# Side-chain changes in a nanobody against an ArsR/SmtB family regulator

The target, a metalloregulator ArsR/SmtB family transcription factor from Brevundimonas: MQPLSHPPDDALSLERIFHALGDPARLTIFRRIARGDGLACGEVCAVMPRSTLSVHTRILRDAGLIRSERRGKSVISRVRAEALEARFPGLLNLALTAPAVTFD

The starting nanobody: QVQLVESGGGLVQAGGSLTLSCVASGRTISAAAMGWFRQAPGKEREFVAAINWNGSSTNYADSVKGRFTISRDDAKNTVYLQMNSLKPEETAVYYCAAEYSLRLLTKEEDFKYWGQGTQVTVSS

Predicted structure:
Amino acid sequence: MQPLSHPPDDALSLERIFHALGDPARLTIFRRIARGDGLACGEVCAVMPRSTLSVHTRILRDAGLIRSERRGKSVISRVRAEALEARFPGLLNLALTAPAVTFD
Amino acid sequence: QVQLVESGGGLVQAGGSLTLSCVASGRTISAAAMGWFRQAPGKEREFVAAINWNGSSTNYADSVKGRFTISRDDAKNTVYLQMNSLKPEETAVYYCAAEYSLRLLTKEEDFKYWGQGTQVTVSS
């Protein structure tokens, strides 16, 4: 029942976001979370072990890119799209659609 | 919480054009999937057009493709439906719908937020 910790909307920082997305695995995970939109990350990101996935999603969550909540044994993640668009217009679109080197 | 208000409906002759507007308040639509649906008297509400959150993807019911265009202006928190070459069978109440999702959504059950509708009447 205890929610996972997330930075507030007014504490989002560009440098932390760029650091979090500056890894091909994390960028791939971020894009899959966006595509899965409310599904358990294990369902959309099943290409890696749960412990590795948990580390990457924690980094994304701490940067403010995703919001996660526990639902039973699963963790459900969503992109914080409204907050990101409000603070950094255009950043989300670039992160989701620009050509990039990713796992798949 | 978002409120949607449609406008621009009215009476038009067959072959004419109308532009519907849907103004959102209380919350920005910049992260929302948007859609237009319509309901003729005695019929189920049916899909008309959809646009995803950044406008990169759209979808149309086969019956309106090539004649209707959905667009968005996130700075004005507004979605539009341009309707050209209108037919009498398109007489209906038109509804704007929203859901906070990064996907393109086309099914009625995908959308949580709905406007009150605006009447479009196409006379022959």

The site spanned helix, strand and loop residues of the target. In the binder's CDR1, Arg27 formed a salt bridge with target Glu82, and Ala31 lay against Ala81 and Glu82. In CDR2, Trp53 rested on target Glu85, Leu92 and Asn93, while Asn54 hydrogen-bonded to Asn93. In CDR3, Leu102 met target Ala34, Val79, Ala81 and Leu92.

All structures and binding outcomes were computed, not measured. Numbering is sequential along each chain, without an antibody scheme. Each mutant was made from and compared with the reference, the best design up to that point. Changed residues always belong to the binder, and their contact partners to the target.

## Ser101 to Asn

Ser101 only grazed Asp37, in a target loop. The Asn mutant was predicted to outperform the starting design and became the reference.

Asn101 lay against Asp37 and hydrogen-bonded to its backbone, which the longer amide side chain was probably better placed to reach. Binder Leu102 also gained contact with Asp37, and Arg103 with Leu39.

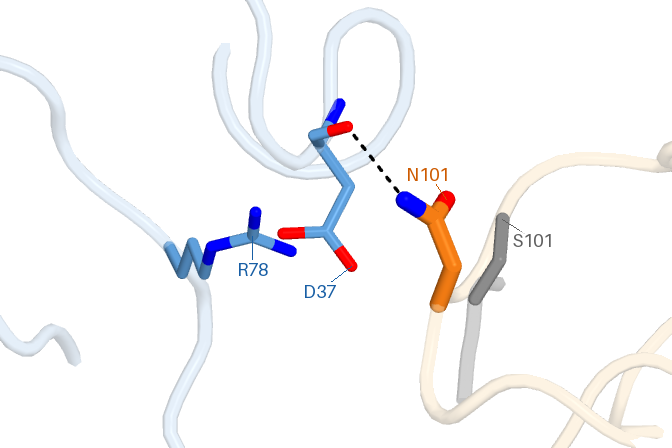
Ser101 to Asn near Asp37 and Arg78, with the old side chain gray, the new one orange and target residues blue. In every panel, a dashed line is a polar contact in that particular model; the text counts only contacts that most of the models share.

## Tyr100 to Trp and Leu102 to Met

Tyr100 brushed Arg78 and Glu82. Leu102 touched Ala34, Asp37, Val79, Ala81 and Leu92, and its backbone hydrogen-bonded to Asp37. Predicted binding was stronger than that of the reference, and both changes were carried forward.

Trp100 made a backbone hydrogen bond to Arg78, while Met102 kept the leucine's contacts except Leu92. The larger ring may have settled the loop, or flexible methionine may have fitted the largely nonpolar patch better; neither was tested alone.

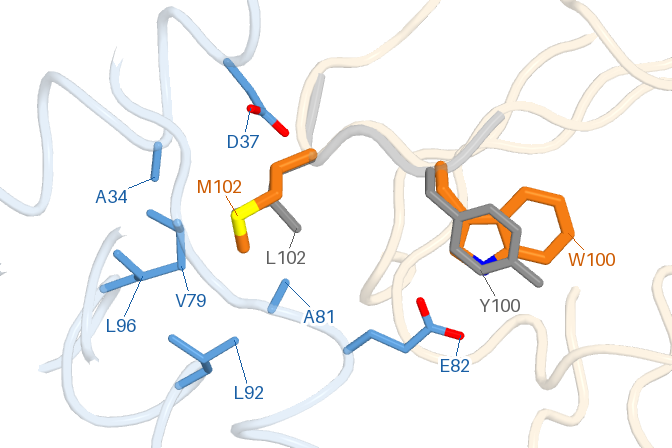
Tyr100 to Trp and Leu102 to Met, with target Ala34, Asp37, Val79, Ala81 and Glu82.

## Ser30 to Glu and Asn54 to Gln

Ser30 lightly touched Glu85, and Asn54 hydrogen-bonded to Asn93. With these changes, the modelled interface became much weaker.

The mutant could not be placed reliably on the target. Glu30 may have been repelled by Glu85, or glutamine's extra methylene may have misaligned the bond to Asn93.

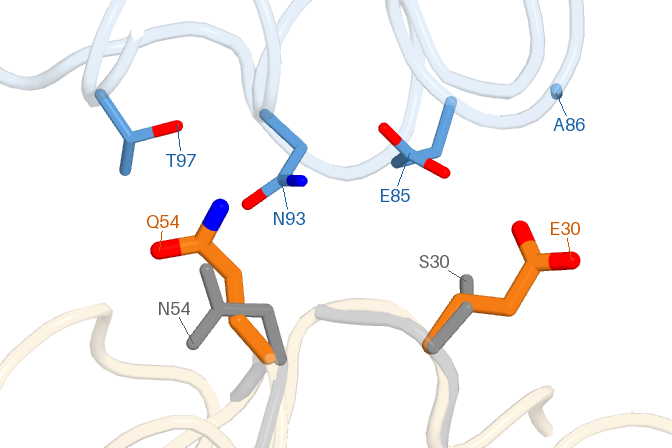
Ser30 to Glu and Asn54 to Gln, laid onto the reference pose near target Glu85 and Asn93.

## Arg27 to Met

Arg27 lay against Glu82 and formed a salt bridge with it. According to the model, methionine probably impaired recognition severely.

No dependable binding arrangement emerged. Methionine is long but uncharged, so this single change pointed to the importance of pairing with Glu82.

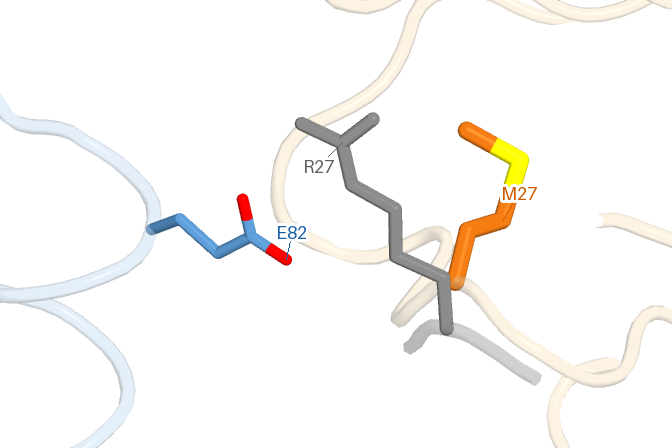
Arg27 to Met, laid onto the reference pose beside target Glu82.

## Trp53 to Phe and Asn54 to Gly

Trp53 covered Glu85, Leu92, Asn93 and Leu96, next to the bond from Asn54 to Asn93. The mutant's predicted binding fell far below that of the reference.

Its position on the target was uncertain. Phenylalanine offers the leucines less surface, and glycine has no side chain to bond with Asn93; either loss could have been responsible.

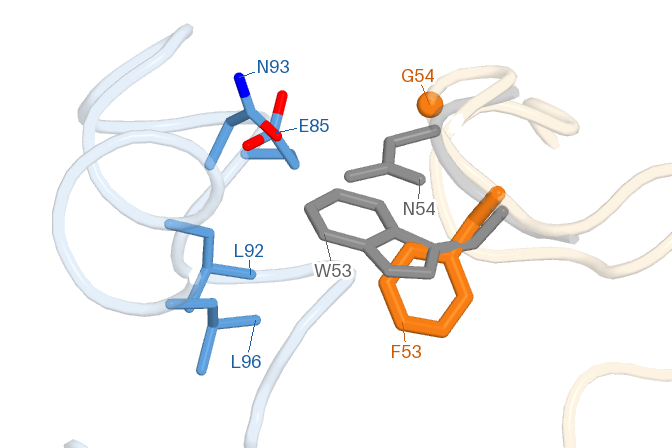
Trp53 to Phe and Asn54 to Gly, laid onto the reference pose with target Glu85, Leu92, Asn93 and Leu96.

## Trp100 to Glu and Asn101 to Ser

Trp100 bonded through its backbone to Arg78, and Asn101 to the backbone of Asp37. Binding was computed to be far weaker than that of the reference.

The model found no convincing complex. Serine undid the earlier gain at position 101, and glutamate put a negative charge near Glu82, a possible further cost.

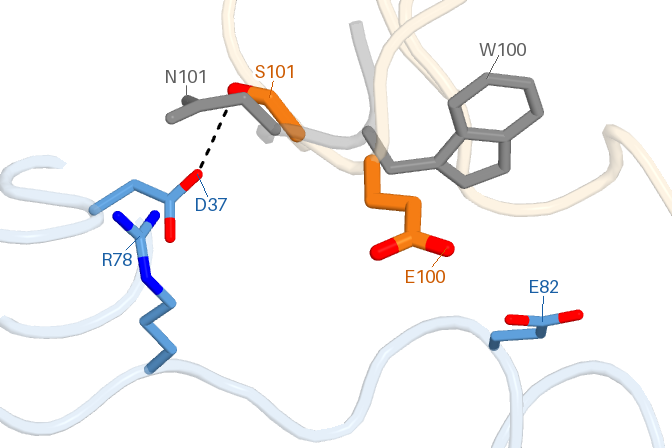
Trp100 to Glu and Asn101 to Ser, with target Asp37, Arg78 and Glu82.

## Thr28 to Ser and Asn101 to Ser

Thr28 skimmed Glu82, while Asn101 held the Asp37 backbone. The predicted interface weakened greatly.

Ser28 had no consistent partner. Ser101 hydrogen-bonded to Asp37 but lacked asparagine's close packing and its bond to the backbone, and binder Arg103 lost contact with Leu39. Since the first mutant had favored Asn over Ser, position 101 was the likelier cause.

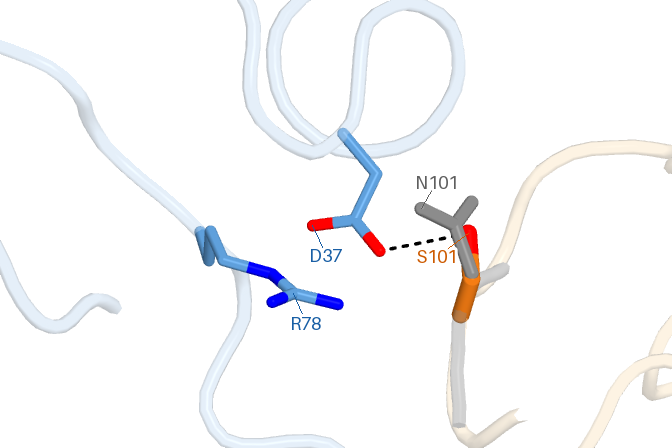
Asn101 to Ser, with target Asp37 and Arg78.

## Asn54 to Ile and Asn101 to Gln

These asparagines hydrogen-bonded to Asn93 and the Asp37 backbone, respectively. By the model's estimate, replacing them probably did great harm to recognition.

No reliable pose was found. Isoleucine's side chain cannot hydrogen-bond, and glutamine may have carried its amide too far, but the two effects could not be separated.

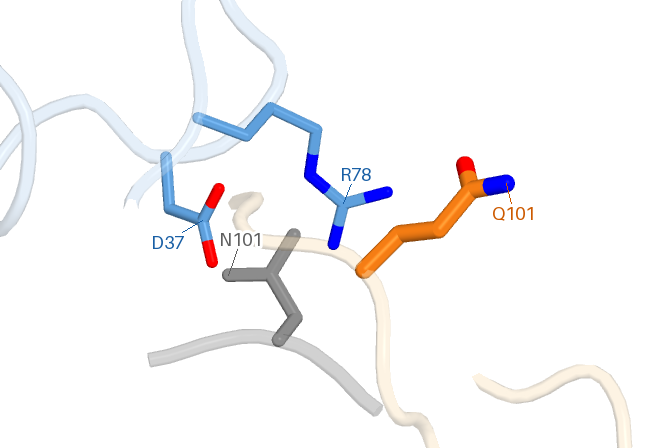
Asn101 to Gln, laid onto the reference pose near target Asp37 and Arg78.

## Asn101 to Lys and Arg103 to Trp

Both original residues bonded to the Asp37 backbone, and Arg103 also lay along Arg35, Gly36 and Leu39. The mutant was predicted to underperform the reference by a wide margin.

Its docking was unresolved. Lysine might seem suited to an aspartate, but the existing bonds were to the backbone, where geometry probably mattered more than charge. Rigid tryptophan may also have fitted the loop poorly.

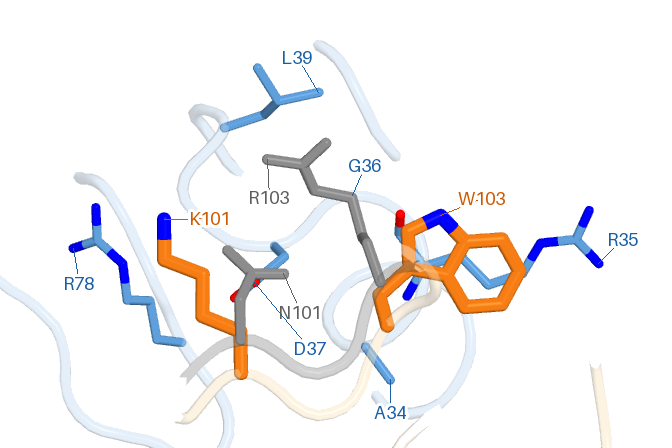
Asn101 to Lys and Arg103 to Trp, with target Arg35, Gly36, Asp37, Leu39 and Arg78.

## Ser30 to Gly

Ser30 made only glancing contact with Glu85. The glycine mutant's predicted binding was weaker than that of the reference.

Gly30 kept the same faint contact, so the contacts did not explain the loss. Added flexibility in CDR1 was one possibility.

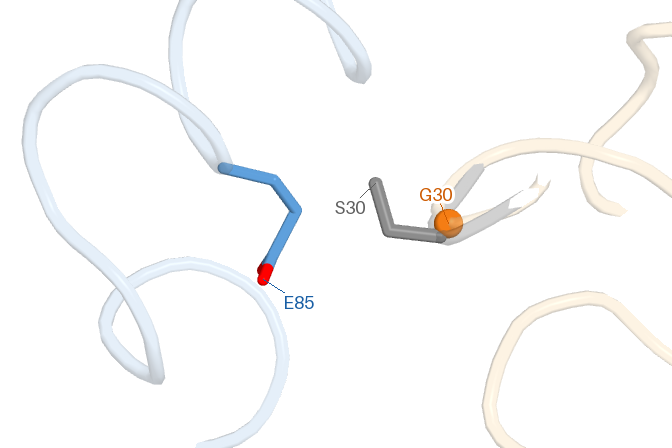
Ser30 to Gly beside target Glu85.

## Asn54 to Ser and Arg103 to His

Asn54 bonded to Asn93, and Arg103 stretched past Arg35, Gly36 and Leu39 while bonding to the Asp37 backbone. The computed interface became much weaker.

The mutant had no well-defined placement. Both replacements can hydrogen-bond, but both are shorter, and either may have failed to reach its partner.

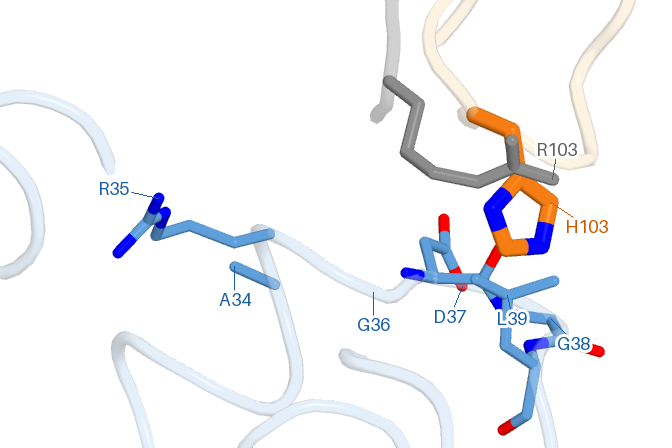
Arg103 to His, laid onto the reference pose along target Arg35, Gly36, Asp37 and Leu39.

## Thr28 to Ser and Ala31 to Val

Thr28 was in marginal contact with Glu82, and Ala31 sat against Ala81 and Glu82. According to the model, the pair probably enhanced recognition, and this mutant became the reference.

Val31 kept alanine's contacts and added Glu85, while Ser28 again had no steady partner. Binder Trp53 lost contact with Glu85, and Arg27 no longer lay against Glu82 but kept its salt bridge. Valine plausibly filled space along the helix, although it was not tested alone.

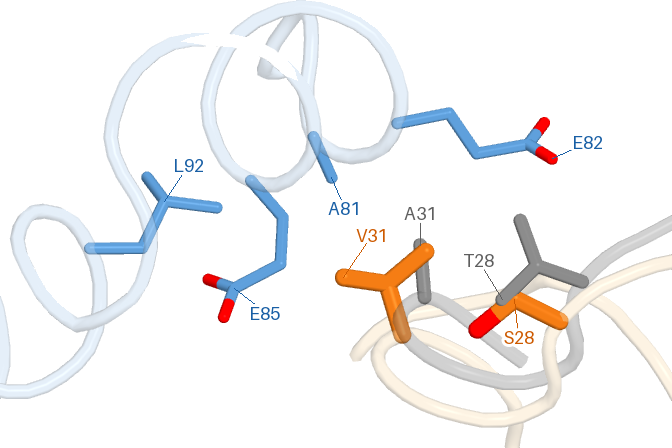
Thr28 to Ser and Ala31 to Val, with target Ala81, Glu82, Glu85 and Leu92.

## Val31 to Lys and Asn101 to Met

Val31 nestled against Ala81, Glu82 and Glu85, and Asn101 bonded to the Asp37 backbone. Predicted binding fell far short of the new reference.

No credible complex resulted. Despite the nearby glutamates, lysine may have been too long for this space, while methionine lacked the amide used at Asp37.

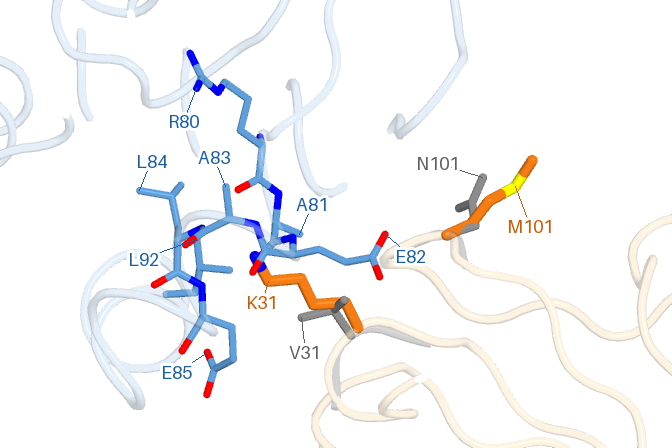
Val31 to Lys and Asn101 to Met, laid onto the reference pose with target Ala81, Glu82 and Glu85.

## Arg27 to Lys

Arg27 supplied the salt bridge to Glu82. With lysine, binding was predicted to be weaker than that of the reference.

Lys27 kept the bridge, and the penalty was smaller than methionine's had been. Charge therefore seemed to be only part of the requirement; arginine's longer reach and broad guanidinium group may pair better with the carboxylate.

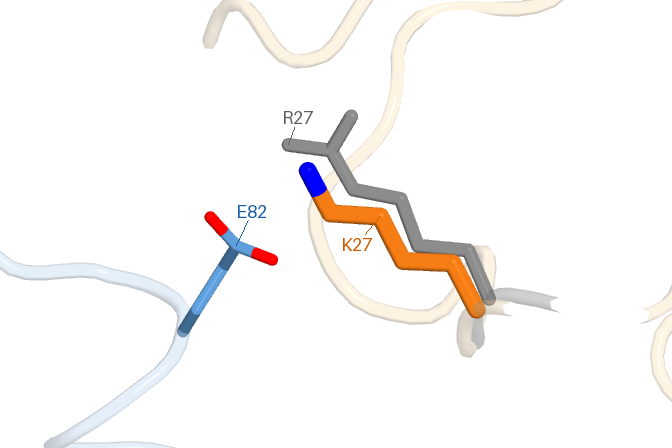
Arg27 to Lys beside target Glu82.

## Arg103 to Gly

Arg103 ran along Arg35, Gly36, Asp37 and Leu39 and bonded to the Asp37 backbone. Without its side chain, the modelled interface became far weaker.

The binder could no longer be positioned with confidence. This change isolated Arg103, suggesting that its packing and hydrogen bond anchored CDR3, though glycine may also have loosened the loop.

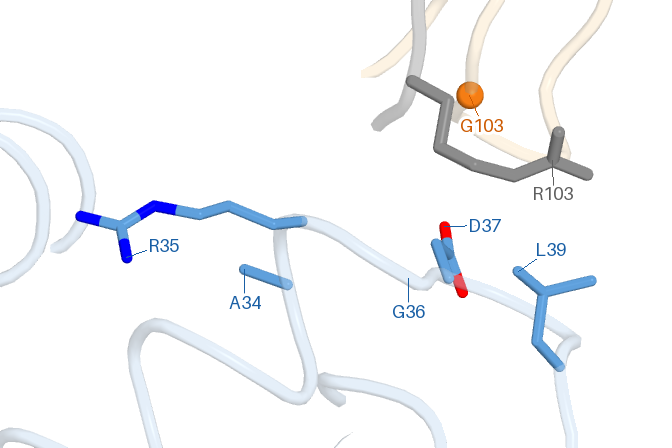
Arg103 to Gly, laid onto the reference pose along target Arg35, Gly36, Asp37 and Leu39.

## Met102 to His and Arg103 to Glu

Met102 touched Ala34, Asp37, Val79, Ala81 and Leu96, and both it and Arg103 hydrogen-bonded to Asp37. The model indicated that these changes probably impaired recognition badly.

The pose was uncertain. Histidine brought a polar ring to a largely nonpolar patch, and glutamate put a like charge near Asp37; either could have disrupted the fit.

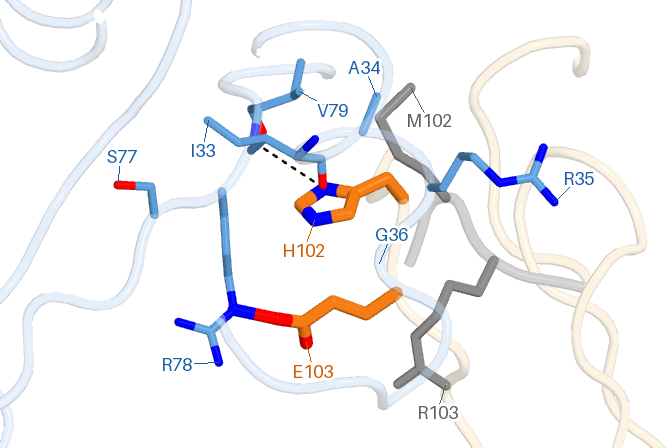
Met102 to His and Arg103 to Glu, with target Ala34, Arg35, Gly36 and Val79.

## Arg27 to Leu and Val31 to Arg

Arg27 paired with Glu82, and Val31 contacted Ala81, Glu82 and Glu85. The mutant was predicted to bind far less well than the reference.

No trustworthy arrangement appeared. Leucine, like methionine, could not form the salt bridge. Arginine at position 31 did not compensate, perhaps because it was too bulky there.

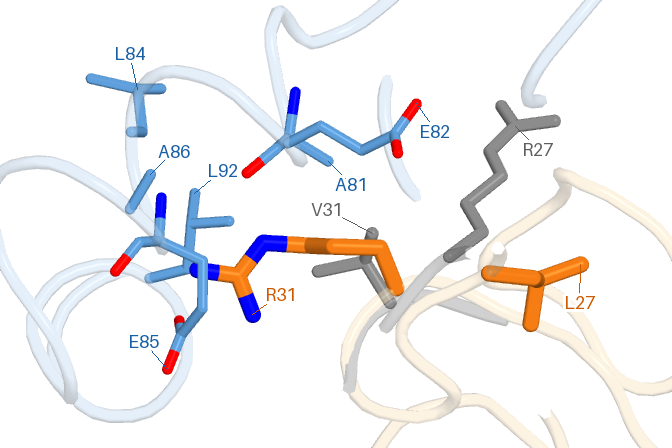
Arg27 to Leu and Val31 to Arg, laid onto the reference pose with target Ala81, Glu82 and Glu85.

## Asn54 to His and Trp100 to Phe

Asn54 bonded to Asn93, while Trp100 rested on Glu82 and bonded through its backbone to Arg78. Computed binding was much weaker than that of the reference.

The complex was poorly defined. Phenylalanine could in principle keep a backbone bond, so its smaller ring or a poor fit of histidine against Asn93 seemed the likelier explanation.

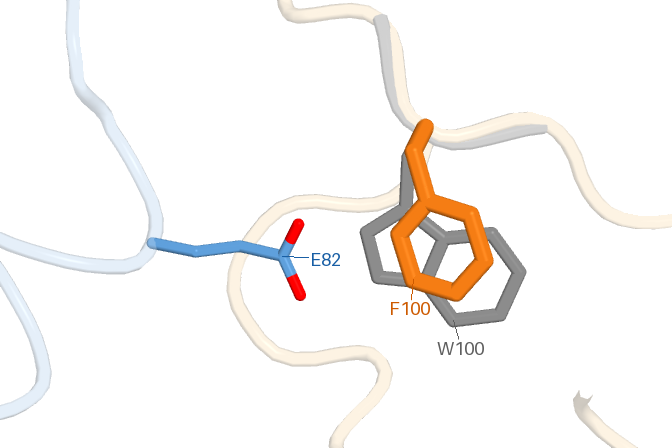
Trp100 to Phe, laid onto the reference pose beside target Glu82.

## Asn54 to Tyr and Asn101 to Arg

Asn54 engaged Asn93, and Asn101 the Asp37 backbone. With these changes, the predicted interface weakened sharply.

The mutant found no secure placement. Both new side chains are much larger than asparagine, and either may have overshot a short-range hydrogen bond.

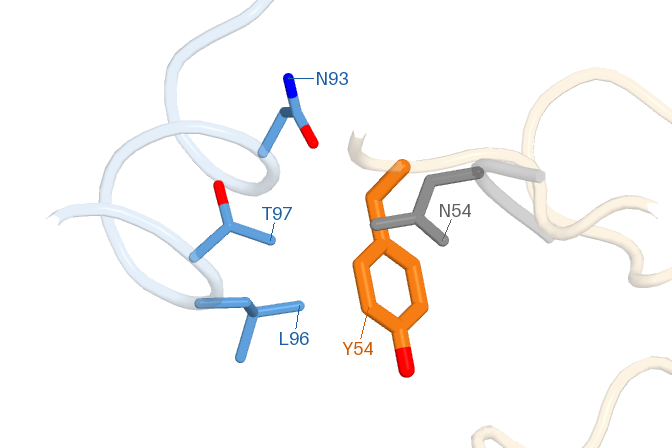
Asn54 to Tyr, with target Asn93, Leu96 and Thr97.

## The resulting design

The best design overall: QVQLVESGGGLVQAGGSLTLSCVASGRSISVAAMGWFRQAPGKEREFVAAINWNGSSTNYADSVKGRFTISRDDAKNTVYLQMNSLKPEETAVYYCAAEWNMRLLTKEEDFKYWGQGTQVTVSS

It carried Thr28 to Ser, Ala31 to Val, Tyr100 to Trp, Ser101 to Asn and Leu102 to Met. Its interface was modelled with confidence, and its predicted binding was far better than that of the starting nanobody.

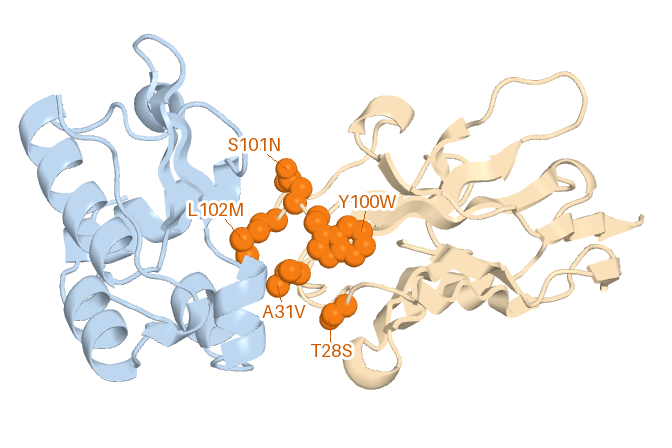
The final complex, with the target pale blue, the binder pale orange and side chains differing from the start as orange spheres.

## What the target wants from a binder

The predictions favored a CDR3 fitted closely to the target's Asp37 loop. Asn101 and Arg103 bonded to the loop's backbone, with the arginine extending along Arg35, Gly36 and Leu39. At target Glu82, they favored a salt bridge from position 27, with arginine ahead of lysine. Single changes supported all three positions, as well as serine over glycine at position 30.

Paired changes gave less certain guidance. They favored tryptophan at 100 beside target Arg78 and Glu82, flexible nonpolar methionine at 102 over Ala34, Val79 and Ala81, and compact valine at 31 against the Ala81 to Glu85 helix. In CDR2, Trp53 covered target Leu92 and Leu96, and Asn54 bonded to Asn93. Every mutant replacing either fared much worse in prediction, though always with a second change.

The predictions argued against removing the charge at 27 or the side chain at 103 and, more tentatively, against smaller rings at 53 and 100 or other residues at 54. Mutants with lysine or arginine at 31 or 101 also fared poorly, suggesting that a nearby acidic target residue was not reason enough to add a positive charge.